# Editing a nanobody against a bacterial plasmid maintenance system killer protein

The binder covers a mostly helical surface of the bacterial plasmid maintenance system killer protein, where an acidic stretch accompanies a helix bearing basic, small and aromatic side chains. The binder is a 125-residue nanobody. All structures and binding outcomes here are predicted by computation, and none is measured.

Target sequence: MHIGTFRHRGLKRLYEDDDGSLLPAGSVRKLKAILAALQFADNLSQVQTVPGWKLHPLRGGRKGQYSITVTGNWRVTFTFKGNVVTDLNFEDYH

Starting nanobody: DVQLVESGGGSVQAGGSLRLSCAASGKIRRIIIAGWFRQAPGKEREGVAAGTPGERLTYYADSVKGRFTVSLDNAENTVYLQMNSLKPEDTALYYCAARILEEGYYGPSKAKLYWGQGTQVTVSS

Predicted complex (target, then binder):
């Protein structure tokens, strides 16, 4: 799989510059692991097997997006099309 | 110029072990994410394992879990793949890949994805 675009400036900075300063310090390790898996896995089903990440598709108005649990209500979300991960975001999911 | 060079491939009998190395050379500030892909003849390339420096969480393909271990040595700018309990199905050309932040820029730096040329692993029954 390939990582294309980011909605979240802090995630983009972590991916491009290894700079976690715009992210909660306690989440940086897991966010790096998520990015590594998205870069190196062949498909989402391989990422779905990671315990505790709860990778699942979103429904309704967010159809075409996926969610990975980071901590509490915080999620990494993204669109997946053509084996490319786009619109990567780090958001409080209620 | 940043280059990735794999080594440690070869032929081994089933049940054997090999250790692959991937050395990064050039003006390297930091390896951010690194891992291994493989491609068998007539098949599509598949991800094998990936990791980040100093992190406990790593990615492994289901077909290699418990048998393969990836590691990164930031001091040597080298990525390793320890392969144990090898099977004929592991026969492939193994490629290293890494996102590397280059030394020498003062503005916003962008890490680039680099690929090695590949090293052949052949496992005979």
């Amino acid at each position: 799989m390939h990582i294309g675009t980011f909605r979240h400036r802090g995630l983009k900075r972590l991916y491009e510059d290894d700079d976690g300063s715009l992210l909660p310090a306690g989440s940086v390790r897991k966010l790096k692991a998520i990015l590594a898996a998205l870069q190196f896995a062949d498909n989402l089903s391989q990422v779905q097997t990671v315990p505790g990440w709860k990778l699942h598709p979103l429904r309704g108005g967010r159809k075409g997006q996926y969610s990975i649990t980071v901590t509490g209500n915080w999620r990494v979300t993204f669109t997946f099309k053509g084996n490319v991960v786009t619109d990567l975001n780090f958001e409080d999911y209620h | 110029d940043v280059q990735l060079v794999e080594s440690g491939g070869g032929s081994v009998q089933a049940g054997g072990s090999l250790r692959l190395s991937c050395a990064a050379s050039g003006k390297i500030r930091r390896i951010i994410i690194a891992g291994w892909f493989r491609q068998a003849p007539g098949k599509e390339r598949e991800g094998v394992a990936a990791g980040t420096p100093g992190e406990r969480l790593t990615y492994y393909a289901d077909s290699v879990k418990g048998r393969f271990t990836v590691s990164l040595d930031n001091a040597e700018n080298t990525v390793y793949l320890q392969m144990n309990s090898l099977k004929p199905e592991d026969t492939a050309l193994y490629y290293c890949a890494a996102r590397i932040l280059e030394e020498g820029y003062y503005g916003p730096s962008k890490a680039k994805l680099y690929w090695g040329q590949g090293t052949q692993v052949t496992v005979s029954s």

Residues are numbered sequentially along each chain, without an antibody numbering scheme. Each mutant is made from the best design so far and compared with it.

## Arg99Tyr

The binder's Arg99, in CDR3, packs against the target's Tyr15 and hydrogen bonds to it. In the computational screen, Arg99Tyr is predicted to weaken binding sharply. The mutant has no reliable docked position, so its contacts are unknown. A rigid ring may be unable to reproduce the reach and hydrogen bonding of arginine. Arg99 stays.

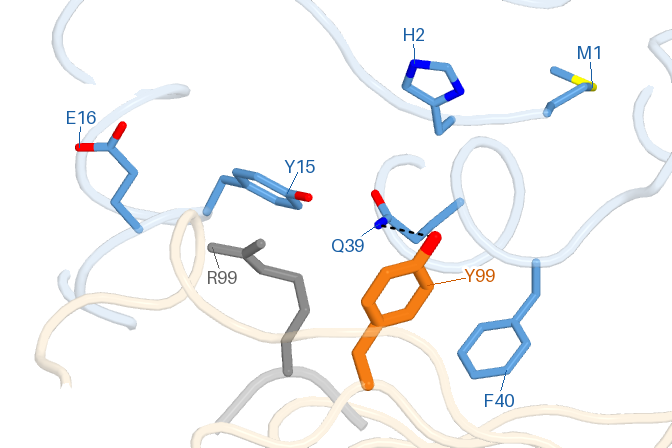
Arg99Tyr near the target's Tyr15, Glu16, Gln39 and Phe40, with the old side chain gray, the new one orange and target residues blue. In every panel, a dashed line is a polar contact in that particular model; the text counts only contacts that most of the models share.

## Tyr59Asp

Tyr59, in the binder's CDR2, lies against the target's Ala37, Phe40, Ala41 and Gln46, and hydrogen bonds to Gln46. The model says Tyr59Asp greatly weakens the interface. No convincing complex emerges. Aspartate is probably too short and too polar for this largely nonpolar patch, and the edit is dropped.

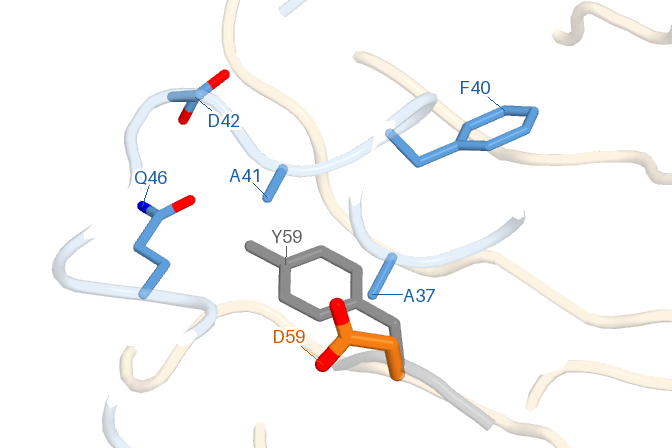
Tyr59Asp laid onto the earlier pose, near the target's Ala37, Phe40, Ala41 and Gln46.

## Ile32Leu

The binder's Ile32, in CDR1, rests on the target's Asp18. With Ile32Leu in the binder, predicted affinity falls. The binder's placement becomes uncertain, leaving no contacts to explain why. Leucine has the same volume with different branching, so shape may matter here. Ile32 stays.

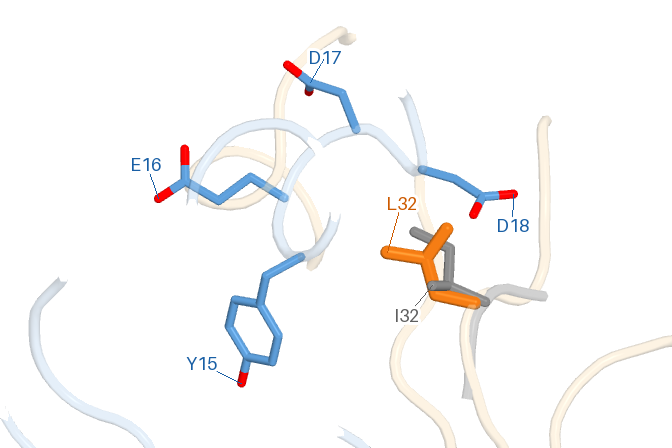
Ile32Leu laid onto the earlier pose, beside the target's Tyr15 through Asp18.

## Leu57Pro

Leu57, in the binder's CDR2, only grazes the target's Ala33. Incorporating Leu57Pro is expected to leave affinity about the same. Proline makes no consistent contact with the target, which suggests that the leucine's light touch contributes little. The edit is not carried forward.

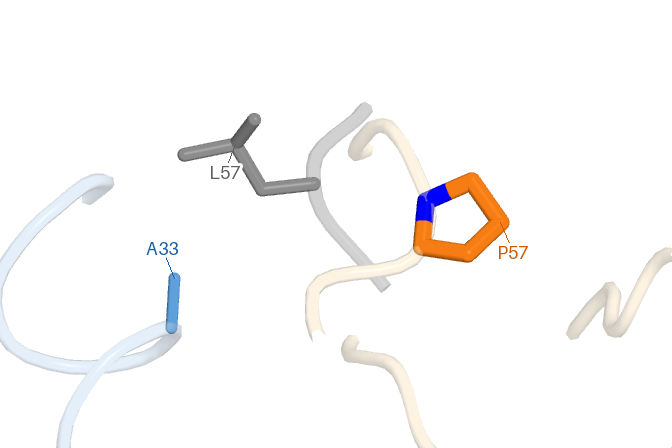
Leu57Pro near the target's Ala33.

## Leu113Phe

The binder's Leu113, in CDR3, just brushes the target's Gln39. With Leu113Phe, the model suggests, binding would probably be improved. Phe113 packs against both Gln39 and Phe40 of the target. The larger, flat side chain likely covers surface that leucine cannot reach. This mutant becomes the best design so far.

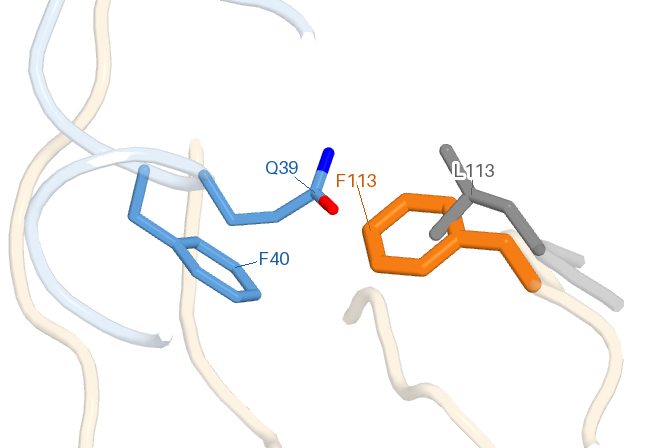
Leu113Phe beside the target's Gln39 and Phe40.

## Arg99Tyr again

In the design carrying Phe113, the binder's Arg99 lies against the target's Tyr15 and hydrogen bonds to its backbone. The screen predicts that Arg99Tyr weakens binding severely. Again the mutant has no dependable placement, so the added packing at position 113 apparently cannot compensate. Arg99 is retained.

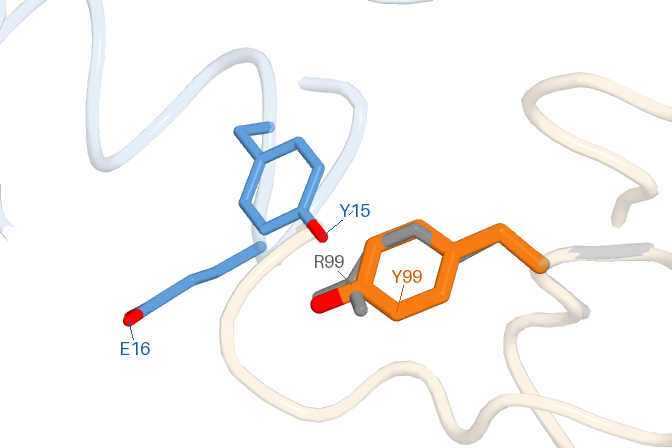
Arg99Tyr laid onto the earlier pose, near the target's Tyr15 and Glu16.

## Glu102Arg

Glu102, in the binder's CDR3, has no lasting contact with the target. The model says Glu102Arg strengthens the interface.

Arg102 makes no lasting contact either, but its neighbours change. The binder's Leu101 now packs on the target's Asp17. The binder's Lys110 gives up a salt bridge to the target's Glu16, while gaining a backbone-to-backbone hydrogen bond with Glu16 and a backbone hydrogen bond to Asp17. Swapping negative charge for positive may help CDR3 settle against this acidic stretch, though the link is indirect. The best design so far now carries Arg102 and Phe113.

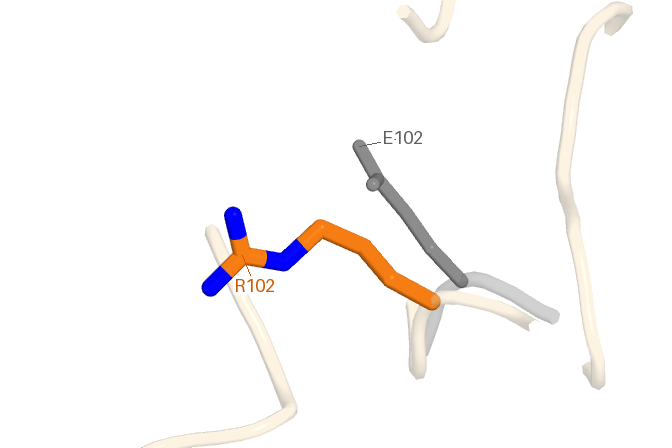
Glu102Arg, with no target residue close enough to be drawn.

## Tyr59Asn

The binder's Tyr59 still covers the target's Ala37, Phe40, Ala41 and Gln46, with its hydrogen bond to Gln46. When Tyr59Asn goes into the binder, computed affinity falls steeply. Asn59 holds no steady contact. The binder's Gly54 gains a backbone hydrogen bond to the target's Arg29, while the binder's Glu55 stops packing there. Asparagine is neutral, so the missing ring, more than charge, probably explains both this result and the aspartate one. Tyr59 stays.

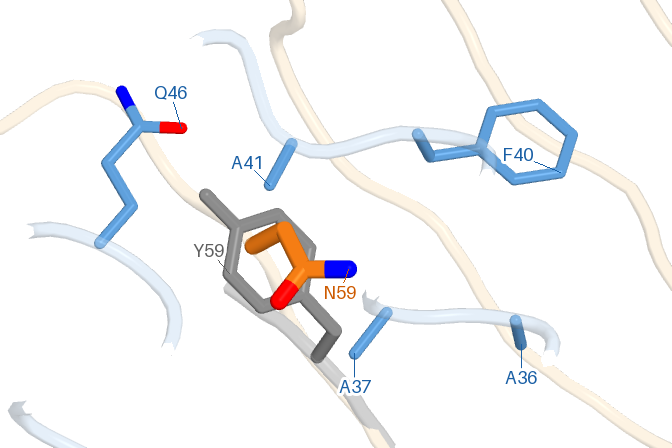
Tyr59Asn near the target's Ala36, Ala37, Phe40, Ala41 and Gln46.

## Phe113Ser

The binder's Phe113 sits against the target's Gln39 and Phe40. Incorporating Phe113Ser is expected to reduce affinity greatly. Serine only skims Gln39 and appears too small to replace the ring. The binder's Arg99 and Ala111 pick up some packing, but its Lys110 loses the backbone bonds to the target's Glu16 and Asp17. At the target's Arg29, the binder's Glu55 lets go and its like-charged Arg56 draws near. The edit is discarded.

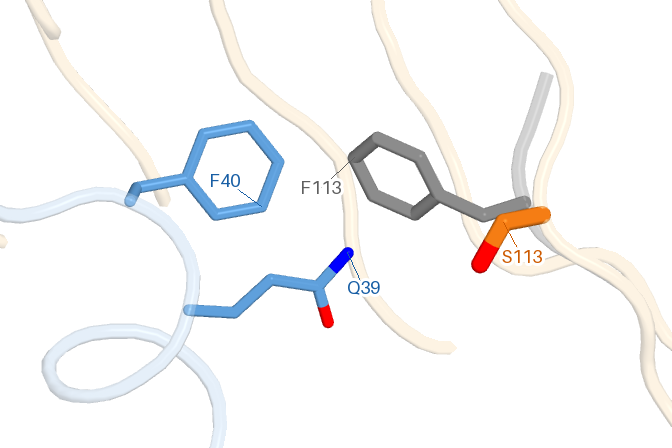
Phe113Ser beside the target's Gln39 and Phe40.

## Gly35Val

Gly35, in the binder's CDR1, makes only glancing contact with the target's Phe40. With Gly35Val, predicted binding would probably be badly compromised. The model cannot place the mutant with confidence. The binder's Ile33, Phe37, Ala50 and Ala97 already surround Phe40, so a branched side chain may crowd that pocket or disturb the nanobody's fold. Gly35 stays.

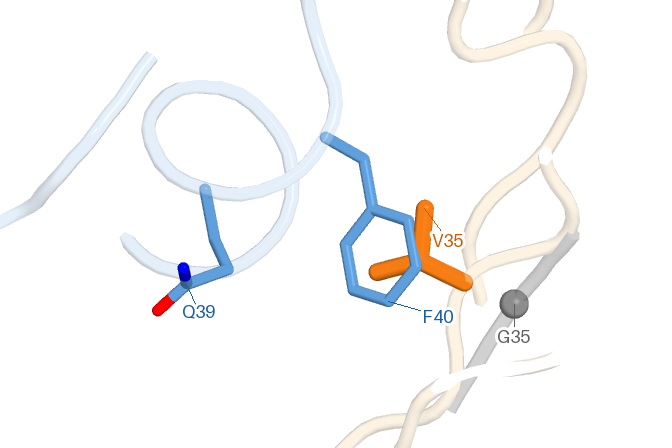
Gly35Val laid onto the earlier pose, near the target's Gln39 and Phe40.

## Tyr59Ile

This edit puts an aliphatic side chain in place of the binder's Tyr59, which spans the target's Ala37, Phe40, Ala41 and Gln46. In the screen, Tyr59Ile is predicted to weaken binding greatly. Ile59 reaches only Ala37. The binder's Ile33, Thr52 and Glu55 lose packing on the target's Leu35, Lys32 and Arg29, respectively, and its Arg56 moves against Arg29. Hydrophobicity alone seems insufficient, as all three replacements lack tyrosine's broad ring and distant hydroxyl. Tyr59 is kept.

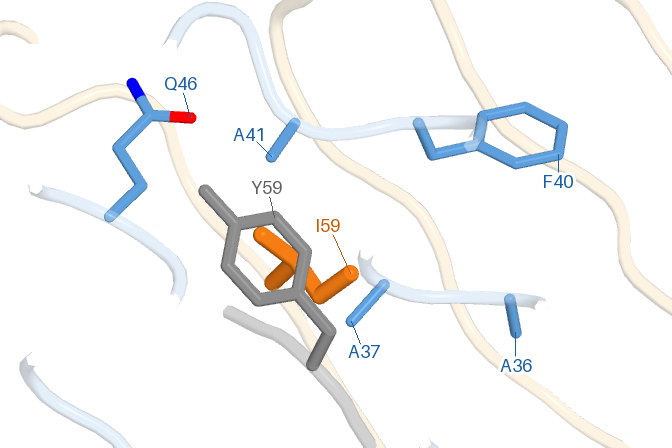
Tyr59Ile near the target's Ala36, Ala37, Phe40, Ala41 and Gln46.

## Phe113Arg

Here a long, charged side chain replaces the binder's Phe113, which packs on the target's Gln39 and Phe40. The model says Phe113Arg weakens the interface.

Arg113 hydrogen bonds to the backbone of the target's Phe40 and Ala41, and packs against Asp42, forming a salt bridge. However, the binder shifts: its Ile33 leaves the target's Leu35, and its Lys110 loses the backbone bonds to Glu16 and Asp17. The new polar contacts apparently do not repay the lost packing and altered fit. Phe113 stays.

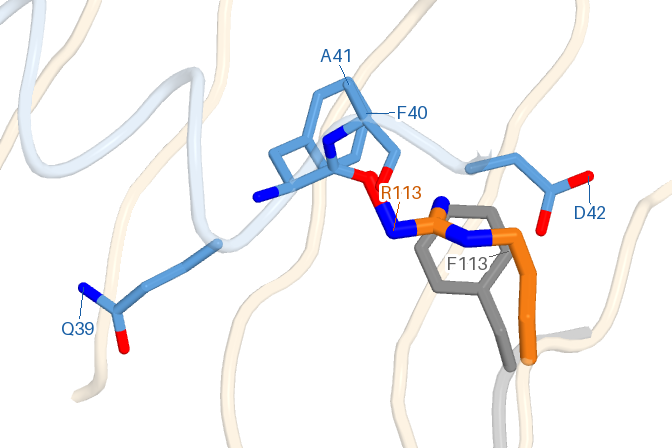
Phe113Arg with the old binder laid onto the new pose, near the target's Gln39 through Asp42.

## Glu55Asp

The binder's Glu55, in CDR2, packs against the target's Arg29 and forms a salt bridge with it. With Glu55Asp in the binder, predicted affinity drops sharply. Asp55 keeps the charge but seems too short to hold Arg29, which the binder's Leu57 touches instead. The binder's Lys110 also loses its backbone bonds to the target's Glu16 and Asp17, so the penalty may not be purely local. The edit is dropped.

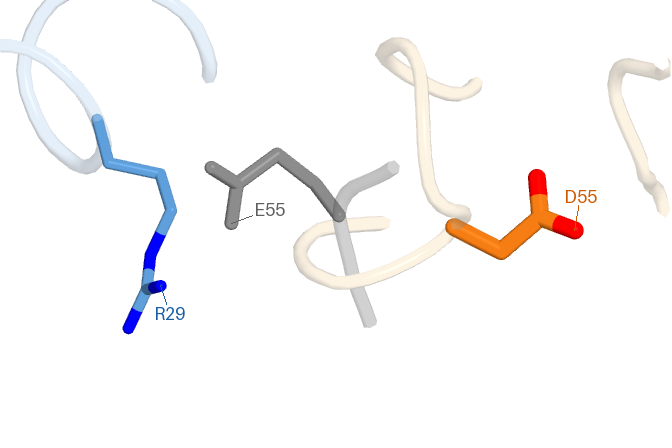
Glu55Asp near the target's Arg29.

## Ile32Phe

The binder's Ile32 packs only on the target's Asp18. Incorporating Ile32Phe is expected to boost affinity greatly. Phe32 keeps that contact and also reaches the target's Tyr15. Elsewhere, the binder's Ala50 gains packing on the target's Ala36 and its Ser109 gains a backbone hydrogen bond to Asp17, while its Ile33 leaves Leu35. The ring probably bridges Tyr15 and Asp18 in a way the smaller isoleucine and leucine cannot. Phe32 joins Arg102 and Phe113 in the best design so far.

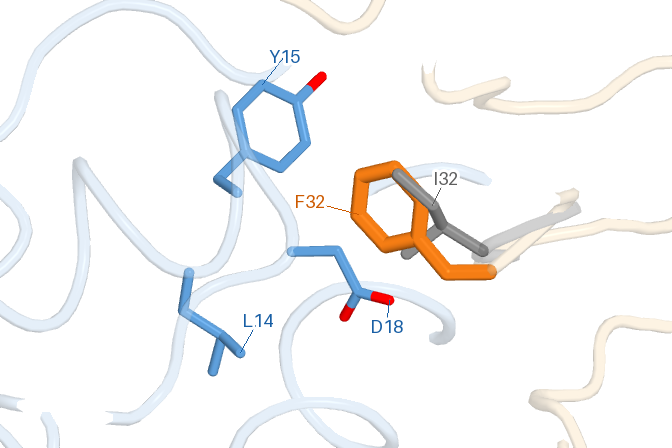
Ile32Phe beside the target's Leu14, Tyr15 and Asp18.

## Ala50Lys

Ala50, in the binder's CDR2, fits against the target's Ala36 and Phe40. With Ala50Lys, modelled binding would probably be severely compromised. No trustworthy arrangement of the two chains results. A long, charged side chain likely finds neither room nor a partner in this close, nonpolar contact. Ala50 stays.

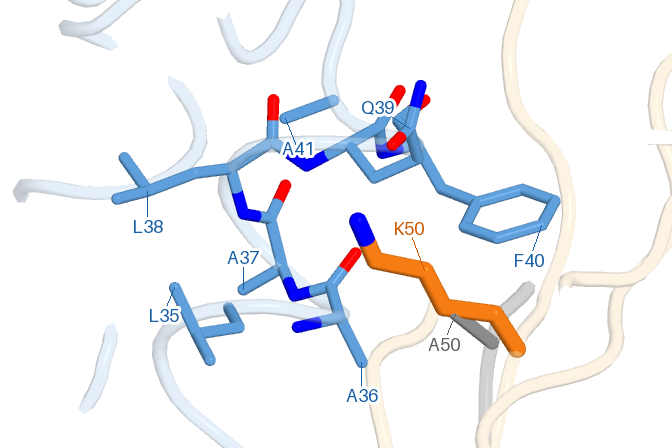
Ala50Lys laid onto the earlier pose, facing the target's Leu35 through Ala41.

## Gly54Tyr

The binder's Gly54, in CDR2, lies just within reach of the target's Arg29. The screen predicts that Gly54Tyr leaves binding essentially unchanged. Tyr54 does pack on Arg29, but covering a flexible side chain at the rim of the interface may be worth little. The edit is not kept.

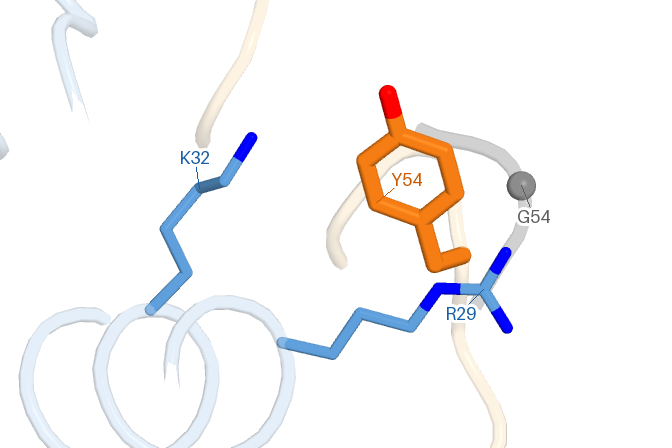
Gly54Tyr near the target's Arg29 and Lys32.

## Arg99Glu

The binder's Arg99 packs on the target's Tyr15 and hydrogen bonds to both its backbone and its side chain. The model says Arg99Glu weakens the interface drastically. The docking becomes unreliable. Like tyrosine, glutamate lacks arginine's positive, hydrogen-donating tip, and it may also be repelled by the target's nearby Glu16. Arg99 remains.

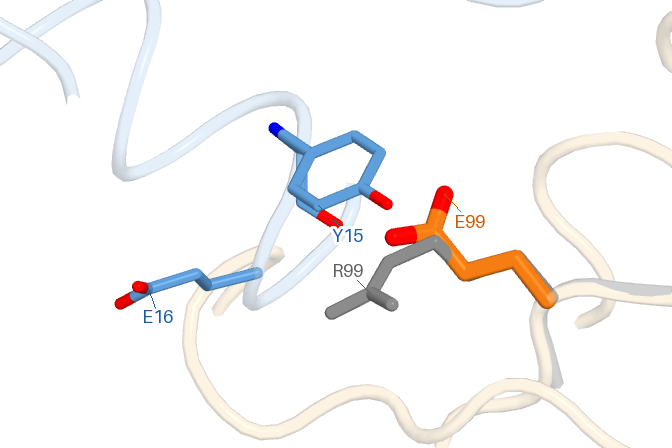
Arg99Glu laid onto the earlier pose, near the target's Tyr15 and Glu16.

## Glu55Asp again

In the design carrying Phe32, the binder's Glu55 packs on the target's Arg29 without a salt bridge. When Glu55Asp goes into this binder, predicted affinity holds about level. Asp55 again lacks steady contact. The binder's Arg56 packs on Arg29 despite their like charges, and its Leu57 meets the target's Lys30. The difference from the earlier result may arise because there is no salt bridge to lose, or because Phe32 steadies the rest of the interface. Glu55 is retained.

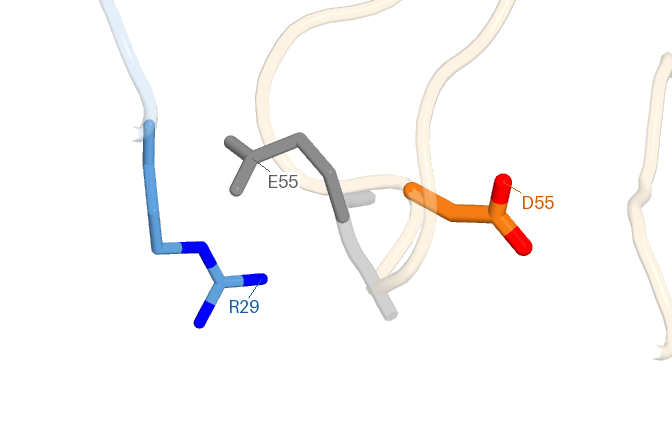
Glu55Asp beside the target's Arg29.

## The resulting design

The best design overall carries Ile32Phe, Glu102Arg and Leu113Phe. It is predicted to bind far better than the starting nanobody, with a confidently modelled interface.

Final sequence: DVQLVESGGGSVQAGGSLRLSCAASGKIRRIFIAGWFRQAPGKEREGVAAGTPGERLTYYADSVKGRFTVSLDNAENTVYLQMNSLKPEDTALYYCAARILREGYYGPSKAKFYWGQGTQVTVSS

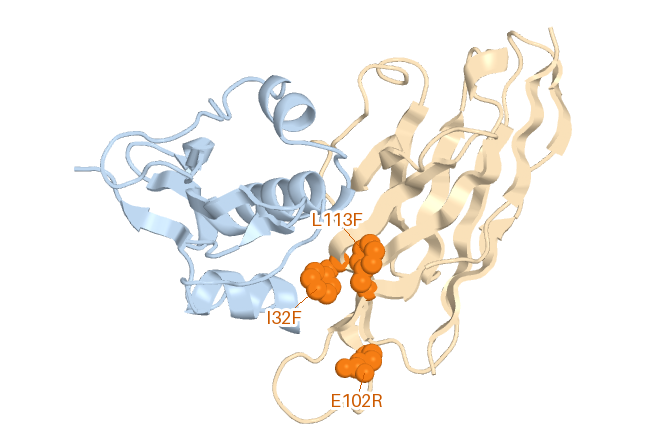
The whole final complex, with the target pale blue, the binder pale orange and the side chains that differ from the start as orange spheres.

## What this target wants from a binder

The predictions favor a close, nonpolar enclosure of the target's Phe40. On the binder, that means tyrosine at 59, which also hydrogen bonds to the target's Gln46, and phenylalanine at 113, which also covers Gln39. Positions 35 and 50 appear to need small residues. The binder's Ile33, Phe37 and Ala97 complete the enclosure, though they are untested.

At the target's Tyr15 through Asp18, the predictions favor phenylalanine at binder position 32 and arginine at 99, both engaging Tyr15. The binder's Arg30 pairs with Asp18, and its residues 109 to 111 hydrogen bond to Glu16 and Asp17. Arginine is preferred to glutamate at 102, even without direct contact.

Near the target's Arg29 and Ala33, the edits tried at binder positions 54 and 57 make little predicted difference. Glutamate is the safer choice at 55, where the cost of shortening it depends on the rest of the design.

The predictions argue against added bulk at 35 or 50, losing the rings at 59 or 113, leucine at 32, and tyrosine or glutamate at 99. They also warn against gaining a salt bridge at the expense of the packing around the target's Phe40.